# Design review: a helical minibinder on the Thoeris anti-defense 2-like domain

The target is the Thoeris anti-defense 2-like domain-containing protein, or one domain of it. Thoeris is a bacterial defense system against phages, and anti-defense proteins counter it. Every structure and binding effect below was computed; none was measured in a laboratory.

Target sequence: MEFKKAYEALKQGYKIKREHWRGYWIKENDTITMHCKDGSVIPFLETDDIFVDLDNIVADNWVICDDIDESKLNIQTFTFGEAISNLKRGKRVQRKGWNGKNQYIELATNISYKNANNEIVNAEHDAIGNKAIAFVGTSGVQLGWLASQADMLAEDWKIVEN

Starting binder, 68 residues: MTLREILDRFEAYVARFIAEHAQNGAIAELRAFLRAAAVKGRRKLAEAERSGRAGEAEARRRLRDELR

Structure prediction before any mutation:
Amino acid sequence: MEFKKAYEALKQGYKIKREHWRGYWIKENDTITMHCKDGSVIPFLETDDIFVDLDNIVADNWVICDDIDESKLNIQTFTFGEAISNLKRGKRVQRKGWNGKNQYIELATNISYKNANNEIVNAEHDAIGNKAIAFVGTSGVQLGWLASQADMLAEDWKIVEN
Amino acid sequence: MTLREILDRFEAYVARFIAEHAQNGAIAELRAFLRAAAVKGRRKLAEAERSGRAGEAEARRRLRDELR
Repeated sequence: MEFKKAYEALKQGYKIKREHWRGYWIKENDTITMHCKDGSVIPFLETDDIFVDLDNIVADNWVICDDIDESKLNIQTFTFGEAISNLKRGKRVQRKGWNGKNQYIELATNISYKNANNEIVNAEHDAIGNKAIAFVGTSGVQLGWLASQADMLAEDWKIVEN
Repeated sequence: MTLREILDRFEAYVARFIAEHAQNGAIAELRAFLRAAAVKGRRKLAEAERSGRAGEAEARRRLRDELR
């Protein structure tokens, strides 16, 4: 695996190594500690010879020393402010707890609708009022999603994969 | 390859990674770690270049996997 995925295991307290290593890396005291094959224990940022380990990070043969379900390693979550930034970039985002309901939010633009007199009211102009956050759920789409205090304070926001 | 070339490859990796995940705060800890590693790499490269110890022979000695 690439270092990005292996780092997620490292954050969770698992040992990671390259396939051919006898040693490993582990997160200890909010830092990465290298347990080398010679018995040396060196914090990554305190090594005298960082170039070896810069070269290791760009490698793609990382493995986890522990037996875990790798599907649990791809959970990347963020704050509500970051969720809003991702919406503006055209991403779909959801709360971690929403995942089992296929529920997400996205930025809707160029909104048009048919009124009660069968007239089309469209947004042919990119005006500020022609944008809304849409909530997509099992029962349909709600334009003008209302964030709760819990949603705004949450840090379990993630990008919808696919 | 030289120590400068090793650092340049790492910084290219970091730049690509940051560009791919610029709006993903979930990677903020990893991003901070990669940036700290790059800062230290640049400092260590400057020291090695001042001492004349940044060439291919020195890089080959440092990159031996047997120490890990």

## The site and the starting design

The site combines two target helices, Phe3 to Lys11 and Ile50 to Val58, with nearby strands and loops. Phe3, Phe44, Ile50, Phe51, Leu54 and Ile57 offer greasy surface. Asp48, Asp49, Asp53 and Asp55 supply negative charge, while Lys4, Lys11 and Lys27 supply positive charge.

The starting binder had three helices. Leu3, Ile6 and Phe10 on its first helix met Phe51, Leu54 and Ile57. Phe33 on the second reached Phe3, Phe44 and Ile57. Arg62 on the third and Arg68 at the C-terminus paired with Asp49 and Asp53.

## Candidate 1: N24D + L30E + A48L + D65N

The first candidate changed a loop residue, two positions on helix 2 and one on helix 3. Asn24 touched the target's Phe78, and Leu30 lay against Phe3, Lys4 and Tyr7. Ala48 and Asp65 had no steady target contact.

The N24D + L30E + A48L + D65N variant's predicted affinity for the target increased, and all four changes were carried forward. Glu30 kept Tyr7 and formed a salt bridge with Lys11, while Asn65 gained contact with Val52. A negative side chain beside Lys11 probably helped, although the four changes were not separated.

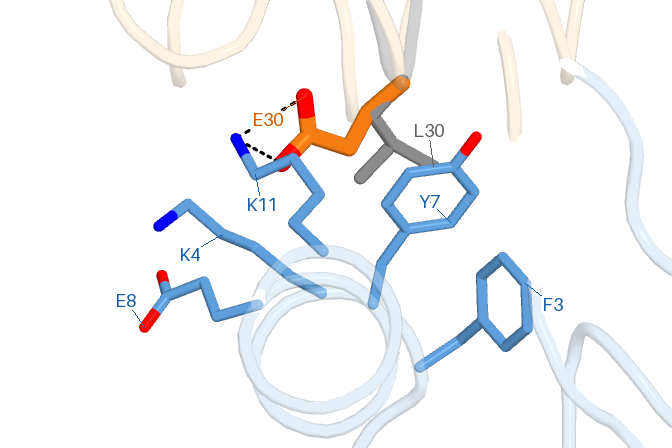
L30E, with the old side chain in gray, the new one in orange and the target's Phe3, Lys4, Tyr7, Glu8 and Lys11 in blue. These views use one predicted model apiece and draw its polar contacts as dashes; the text goes by what most predictions agree on, which may be fewer bonds.

## Candidate 2: Y13K + K40A + R61Q

This candidate touched all three helices. Tyr13 lay against the target's Val58. Lys40 contacted Leu45, Thr47 and Ile50, and its side chain hydrogen-bonded to the backbone of Leu45 and Thr47. Arg61 contacted Phe51 and Val52 and paired with Asp55.

Model output for Y13K + K40A + R61Q showed impaired binding to the target, so the working design stood. Lys13 kept Val58 and bonded to its backbone, and Gln61 bonded to the backbone of Val52. Ala40 retained only Ile50. The short alanine was a likely weakness, since it gave up Leu45 and Thr47.

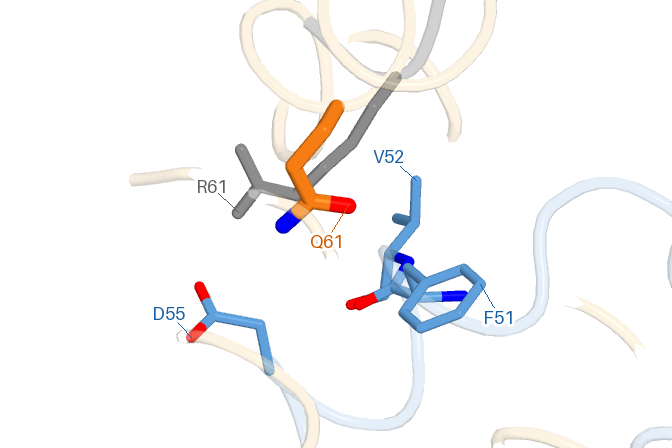
R61Q beside the target's Phe51, Val52 and Asp55.

## Candidate 3: H21Y + K40F + A57W

His21, in the loop after helix 1, rested against the target's Lys4. Lys40 still held Leu45, Thr47 and Ile50, as described above. Ala57 on helix 3 had no steady contact.

A note on H21Y + K40F + A57W: predicted binding went up, and the three changes joined the working design. Tyr21 kept Lys4, Phe40 covered Leu45, Glu46, Thr47 and Ile50, and the Trp57 side chain hydrogen-bonded to the backbone of Asp48. An aromatic ring at position 40 plausibly suited the greasy side chains of Leu45 and Ile50.

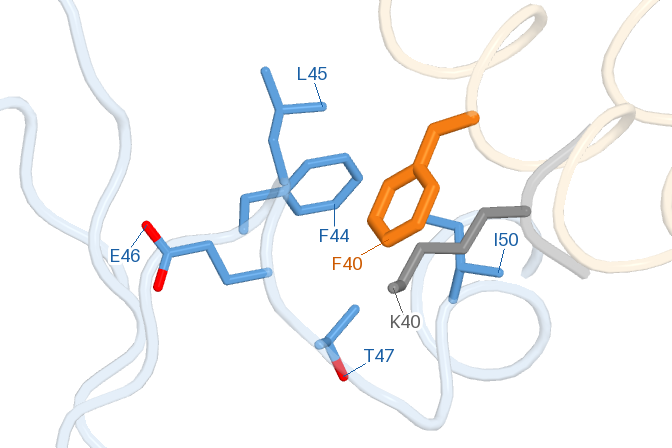
K40F beside the target's Phe44, Leu45, Glu46, Thr47 and Ile50.

## Candidate 4: R9D + A26R + R68K

Arg9 on helix 1 formed a salt bridge with the target's Asp55. Ala26, in the loop, made a backbone hydrogen bond to Lys11. Arg68 contacted Trp21 and Cys36, paired with Asp53 and shared a backbone-to-backbone hydrogen bond with Gly23.

What the R9D + A26R + R68K variant did to predicted binding, relative to the working design, was reduce it sharply. It was dropped. The modelled pose shifted: Asp9 lost its target contact, Arg26 added Phe78, and Lys68 kept Trp21 and Asp53 but not Cys36 or Gly23. Replacing a positive side chain with a negative one near Asp55 was probably unfavorable.

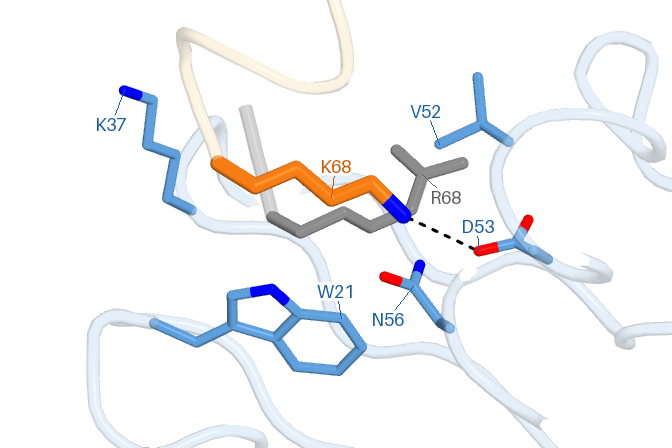
R68K, with the old binder laid onto the new pose, near the target's Trp21, Lys37, Val52, Asp53 and Asn56.

## Candidate 5: I27K + V39A + R61L

Ile27, in the loop before helix 2, made only marginal contact with the target's Lys4. Val39 on helix 2 had no steady contact. Arg61 touched Phe51 and Val52 and paired with Asp55.

Consider I27K + V39A + R61L, which was predicted to improve binding; all three changes were kept. The binder's new Lys27 formed a salt bridge with Glu8, and Glu20 gained one with Lys4. Leu61 held Phe51 but gave up the pairing with Asp55. The new opposite-charge pairs may have outweighed that loss, but Ala39 still touched nothing and the changes were not tested singly.

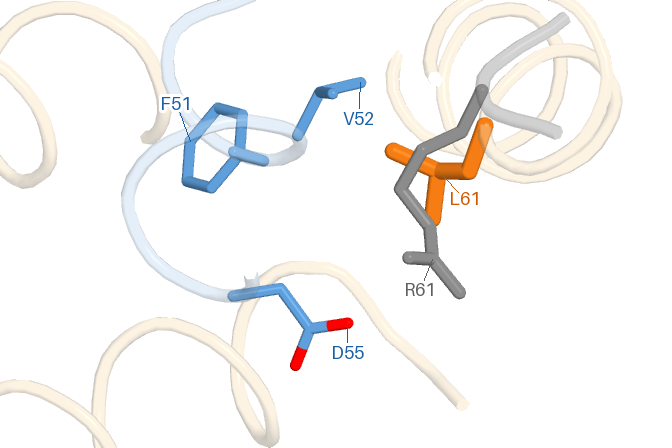
R61L beside the target's Phe51, Val52 and Asp55.

## Candidate 6: Y21H + F40K + W57M + R60L

Two of these changes restored starting residues, His21 and Lys40. In the working design, Tyr21 touched the target's Lys4 lightly, Phe40 lay against Leu45, Thr47 and Ile50, and Trp57 grazed Asp48 and Asp49. Arg60 on helix 3 paired with Asp49.

The Y21H + F40K + W57M + R60L variant's predicted affinity for the target decreased, and the working design was retained. His21 and Met57 kept their slight contacts. Lys40 bonded to the backbone of Leu45 but lost Thr47, and Leu60 had no steady contact. Losing a positive charge opposite Asp49 is one plausible cause; Glu30 also lost its salt bridge with Lys11.

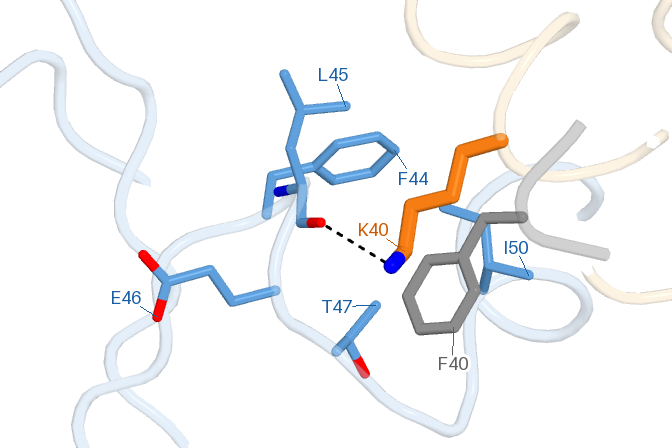
F40K beside the target's Phe44, Leu45, Glu46, Thr47 and Ile50.

## Candidate 7: L3F + F10I + F17M + R60D

Three changes fell on helix 1. Leu3 met the target's Phe51, Phe10 met Leu54 and Ile57, and Phe17 met Lys4. On helix 3, Arg60 paired with Asp49.

Model output for L3F + F10I + F17M + R60D showed badly impaired binding to the target, and none of it was kept. Phe3 still met Phe51, and Ile10 even added Val58. Met17 and Asp60 lost their contacts, and the Arg9 and Glu20 salt bridges disappeared. An acidic residue facing Asp49 probably contributed through like-charge repulsion.

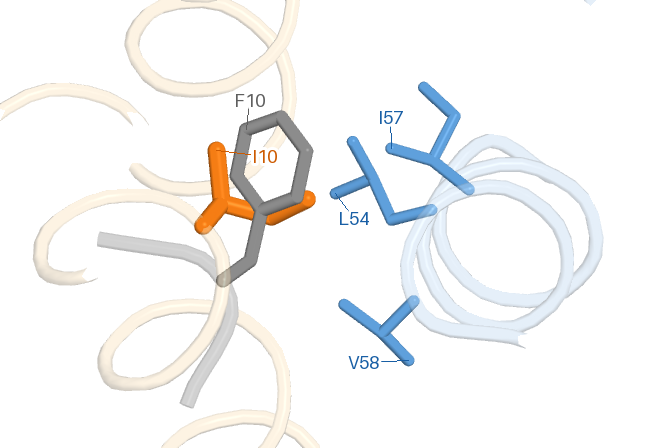
F10I, with the old binder laid onto the new pose, beside the target's Leu54, Ile57 and Val58.

## Candidate 8: E30N + L45M + R68K

Glu30 contacted the target's Tyr7 and Lys11 and paired with Lys11, despite lying near the like-charged Glu8. Leu45 on helix 2 met Phe51. Arg68 held Trp21, Cys36, Gly23 and Asp53.

A note on E30N + L45M + R68K: predicted binding went down by a large margin, so the working design stayed as it was. Asn30 hydrogen-bonded to Glu8 and Lys11, and Met45 kept Phe51. Lys68 again kept Trp21 and Asp53 while losing Cys36 and Gly23. Neutral asparagine could not replace glutamate's charge pairing with Lys11, a likely but unisolated cost.

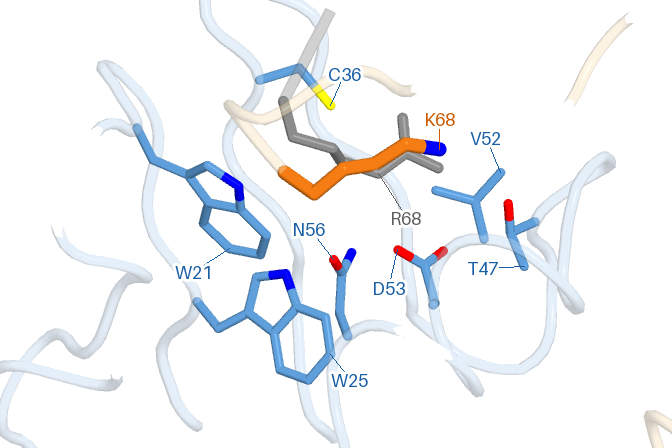
R68K near the target's Trp21, Trp25, Cys36, Thr47, Val52, Asp53 and Asn56.

## Candidate 9: R9W + K44S + N65D

Arg9 paired with the target's Asp55, and Lys44 on helix 2 lay against Ile50 and Phe51. Asn65 touched Val52 and hydrogen-bonded to Asn56; N65D restored the starting residue.

What the R9W + K44S + N65D variant did to predicted binding, relative to the working design, was reduce it greatly, and it was set aside. The model gave no reliable placement, so new contacts cannot be read. Tryptophan lacks the positive charge that arginine offered Asp55, which may be part of the explanation.

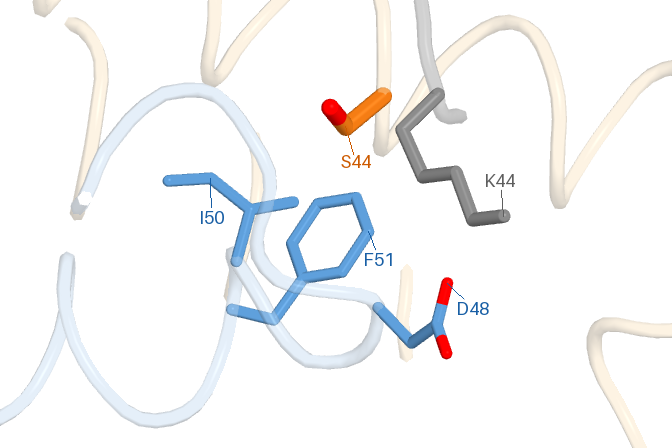
K44S, with the variant laid onto the earlier design's pose, near the target's Asp48, Ile50 and Phe51.

## Candidate 10: F10P + E20G + K27L + R60Y

Phe10 met the target's Leu54 and Ile57. The other three positions carried salt bridges: Glu20 with Lys4, the binder's Lys27 with Glu8, and Arg60 with Asp49.

Consider F10P + E20G + K27L + R60Y, which was predicted to worsen binding severely; the working design did not change. No dependable interface emerged from the model. Three charged partners were removed together, and proline is generally disruptive within a helix, so either effect could have contributed.

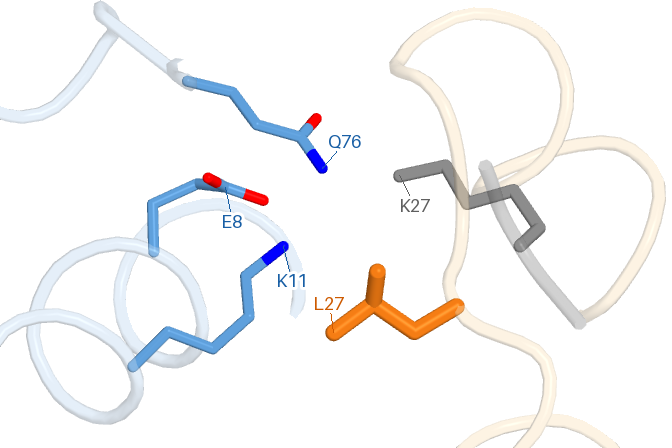
K27L near the target's Glu8, Lys11 and Gln76.

## Candidate 11: F33W + N65H + E66A

Phe33, on helix 2, touched the target's Phe3, Tyr7, Ile32, Phe44 and Ile57. Asn65 held Val52 and Asn56, and Glu66 made slight contact with Lys37.

The F33W + N65H + E66A variant's predicted affinity for the target decreased, and the changes were not adopted. Trp33 kept every Phe33 contact, His65 added Asp55, and Ala66 made a backbone hydrogen bond to Lys37. These local contacts do not explain the decline. Elsewhere, Glu30 lost Lys11, which may have mattered.

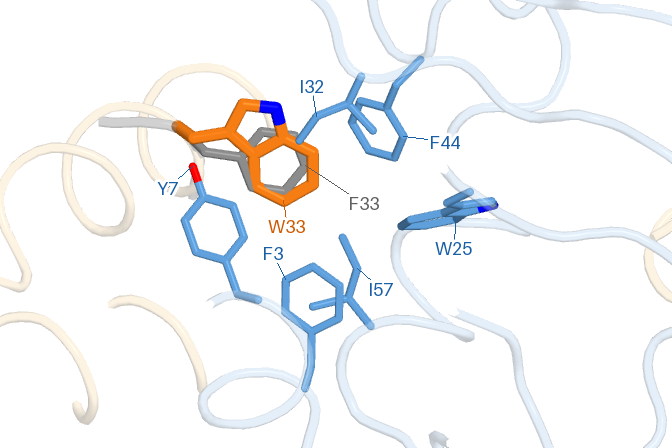
F33W, with the old binder laid onto the new pose, near the target's Phe3, Tyr7, Trp25, Ile32, Phe44 and Ile57.

## Candidate 12: L3H + Y13R + E29R

Leu3 met the target's Phe51 and Tyr13 met Val58. Glu29, on helix 2, hydrogen-bonded to Tyr7, touched Lys11 and paired with the target's Lys27.

Model output for L3H + Y13R + E29R showed severely impaired binding to the target, and the working design was left intact. The predicted arrangement was too uncertain to assign contacts. Arginine at position 29 would put positive charge near Lys11 and the target's Lys27, a probable liability.

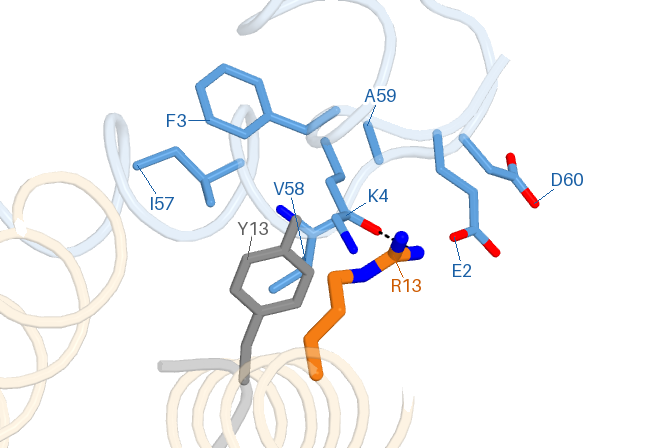
Y13R near the target's Glu2, Phe3, Lys4, Ile57, Val58, Ala59 and Asp60.

## Candidate 13: Y13S + E30Y + F40H

Tyr13 covered the target's Val58, Glu30 paired with Lys11, and Phe40 lay against Leu45, Thr47 and Ile50.

A note on Y13S + E30Y + F40H: predicted binding went down, and the working design remained in place. Ser13 had only a faint contact with Val58. Tyr30 met Phe3, Lys4 and Tyr7, and His40 contacted Leu45, Glu46, Thr47 and Ile50. Since position 40 stayed well engaged, the loss of Glu30's charge pairing is a more likely contributor.

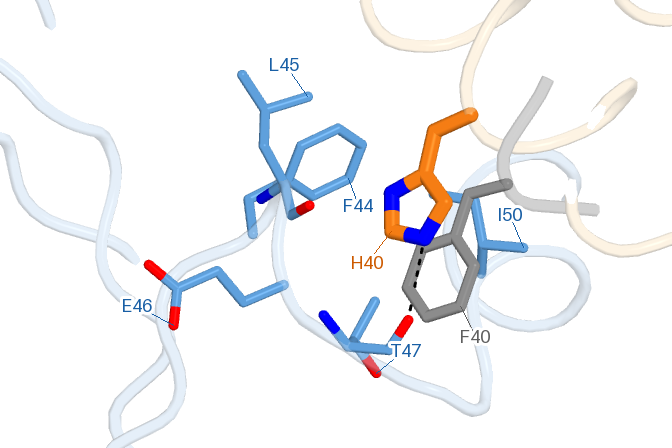
F40H beside the target's Phe44, Leu45, Glu46, Thr47 and Ile50.

## Candidate 14: F10W + E20K + E29K + R68K

Phe10 met the target's Leu54 and Ile57. Glu20 paired with Lys4, and Glu29 with the target's Lys27. Arg68 held Trp21, Cys36, Gly23 and Asp53.

What the F10W + E20K + E29K + R68K variant did to predicted binding, relative to the working design, was reduce it drastically. It was rejected. The model could not place the binder with confidence. Two acidic residues became lysines facing target lysines, so charge repulsion is a reasonable inference.

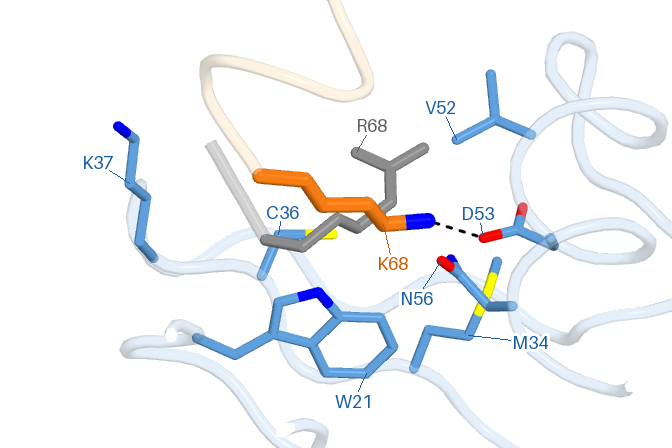
R68K near the target's Trp21, Met34, Cys36, Lys37, Val52, Asp53 and Asn56.

## Candidate 15: L3Q + E30A + L61F

Leu3 and Leu61, on helices 1 and 3, both met the target's Phe51. Glu30 touched Tyr7 and paired with Lys11.

Consider L3Q + E30A + L61F, which was predicted to worsen binding by a wide margin; the working design was kept. Gln3 still reached Phe51, Ala30 kept only Tyr7, and Phe61 moved to Val52 and Asp55. Alanine's lack of charge at position 30 probably hurt, though the other changes may have contributed.

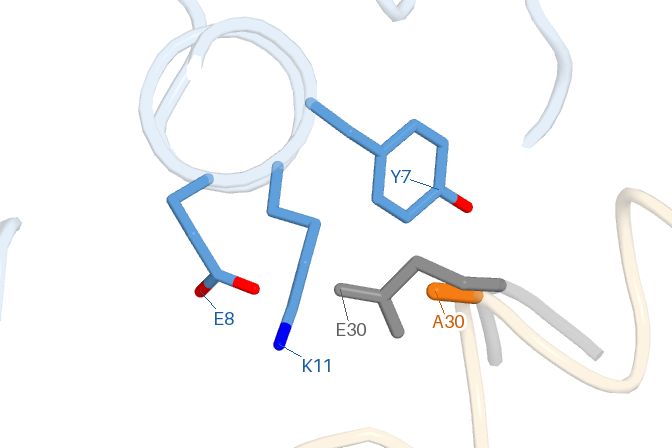
E30A beside the target's Tyr7, Glu8 and Lys11.

## Candidate 16: A37F + R64V + R68E

Ala37, on helix 2, touched the target's Phe44. Arg64 paired with Asp49, and Arg68 with Asp53.

The A37F + R64V + R68E variant's predicted affinity for the target decreased greatly, so these changes were discarded. No trustworthy pose was available to show new contacts. Removing one positive charge and reversing another beside acidic target residues probably hurt, but the larger Phe37 cannot be excluded.

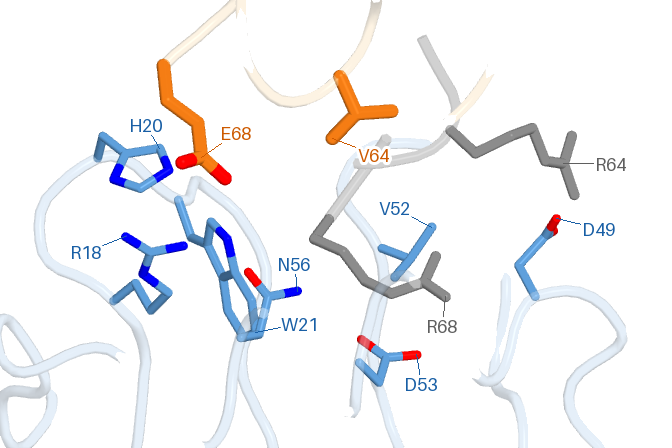
R68E and R64V, with the variant laid onto the earlier design's pose, near the target's Arg18, His20, Trp21, Asp49, Val52, Asp53 and Asn56.

## The final design

The best design overall was the one formed at candidate 5, carrying the changes from candidates 1, 3 and 5. It was predicted to bind far better than the start, with a confidently modelled interface. Whether it binds in reality is unknown.

Final binder: MTLREILDRFEAYVARFIAEYAQDGAKAEERAFLRAAAAFGRRKLAELERSGRAGEWEARLRLRNELR

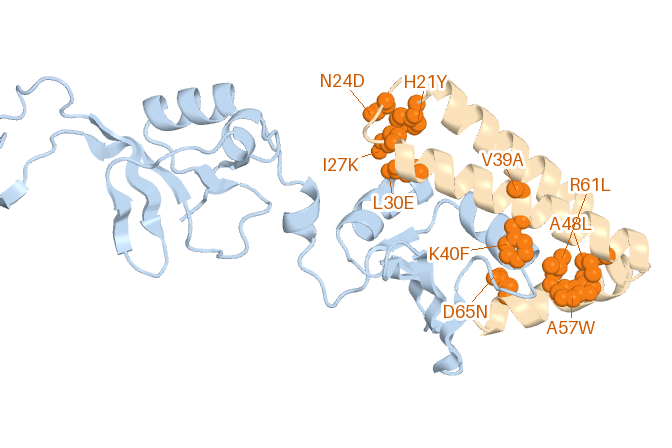
The whole final complex, with the target in pale blue, the binder in pale orange and the side chains that differ from the start as orange spheres.

## What this target wants from a binder

The predictions favor a greasy core flanked by matched charges. Leu3, Ile6, Phe10, Leu45 and Leu61 cover Phe51, Leu54 and Ile57, while Phe33 bridges both target helices. Substitutions at positions 3 and 10 appeared only in much weaker candidates, even when contacts survived. Position 40 favors phenylalanine: lysine, alanine and histidine all appeared in lower-ranked designs, though always with other changes.

Near Lys4, Lys11 and the target's Lys27, the predictions favor acidic side chains at positions 20, 29 and 30. At position 30, leucine, asparagine, tyrosine and alanine all accompanied weaker predictions than glutamate. The binder's Lys27 suits Glu8.

Opposite Asp49, Asp53 and Asp55, arginine is favored at positions 9, 60, 64 and 68. Lysine at 68 was not an equal substitute in any combination tried, despite keeping its charge. Position 61 is different, since leucine there belongs to the best design. Asn65 is preferred over aspartate or histidine, again without isolated tests.

The features to avoid are acids facing the aspartates, bases facing the lysines, and proline within helix 1. Contact counts alone are a poor guide: Trp33 kept every contact of Phe33 in a candidate that still ranked lower. Because every candidate combined several changes, these preferences are best treated as hypotheses for single-change tests.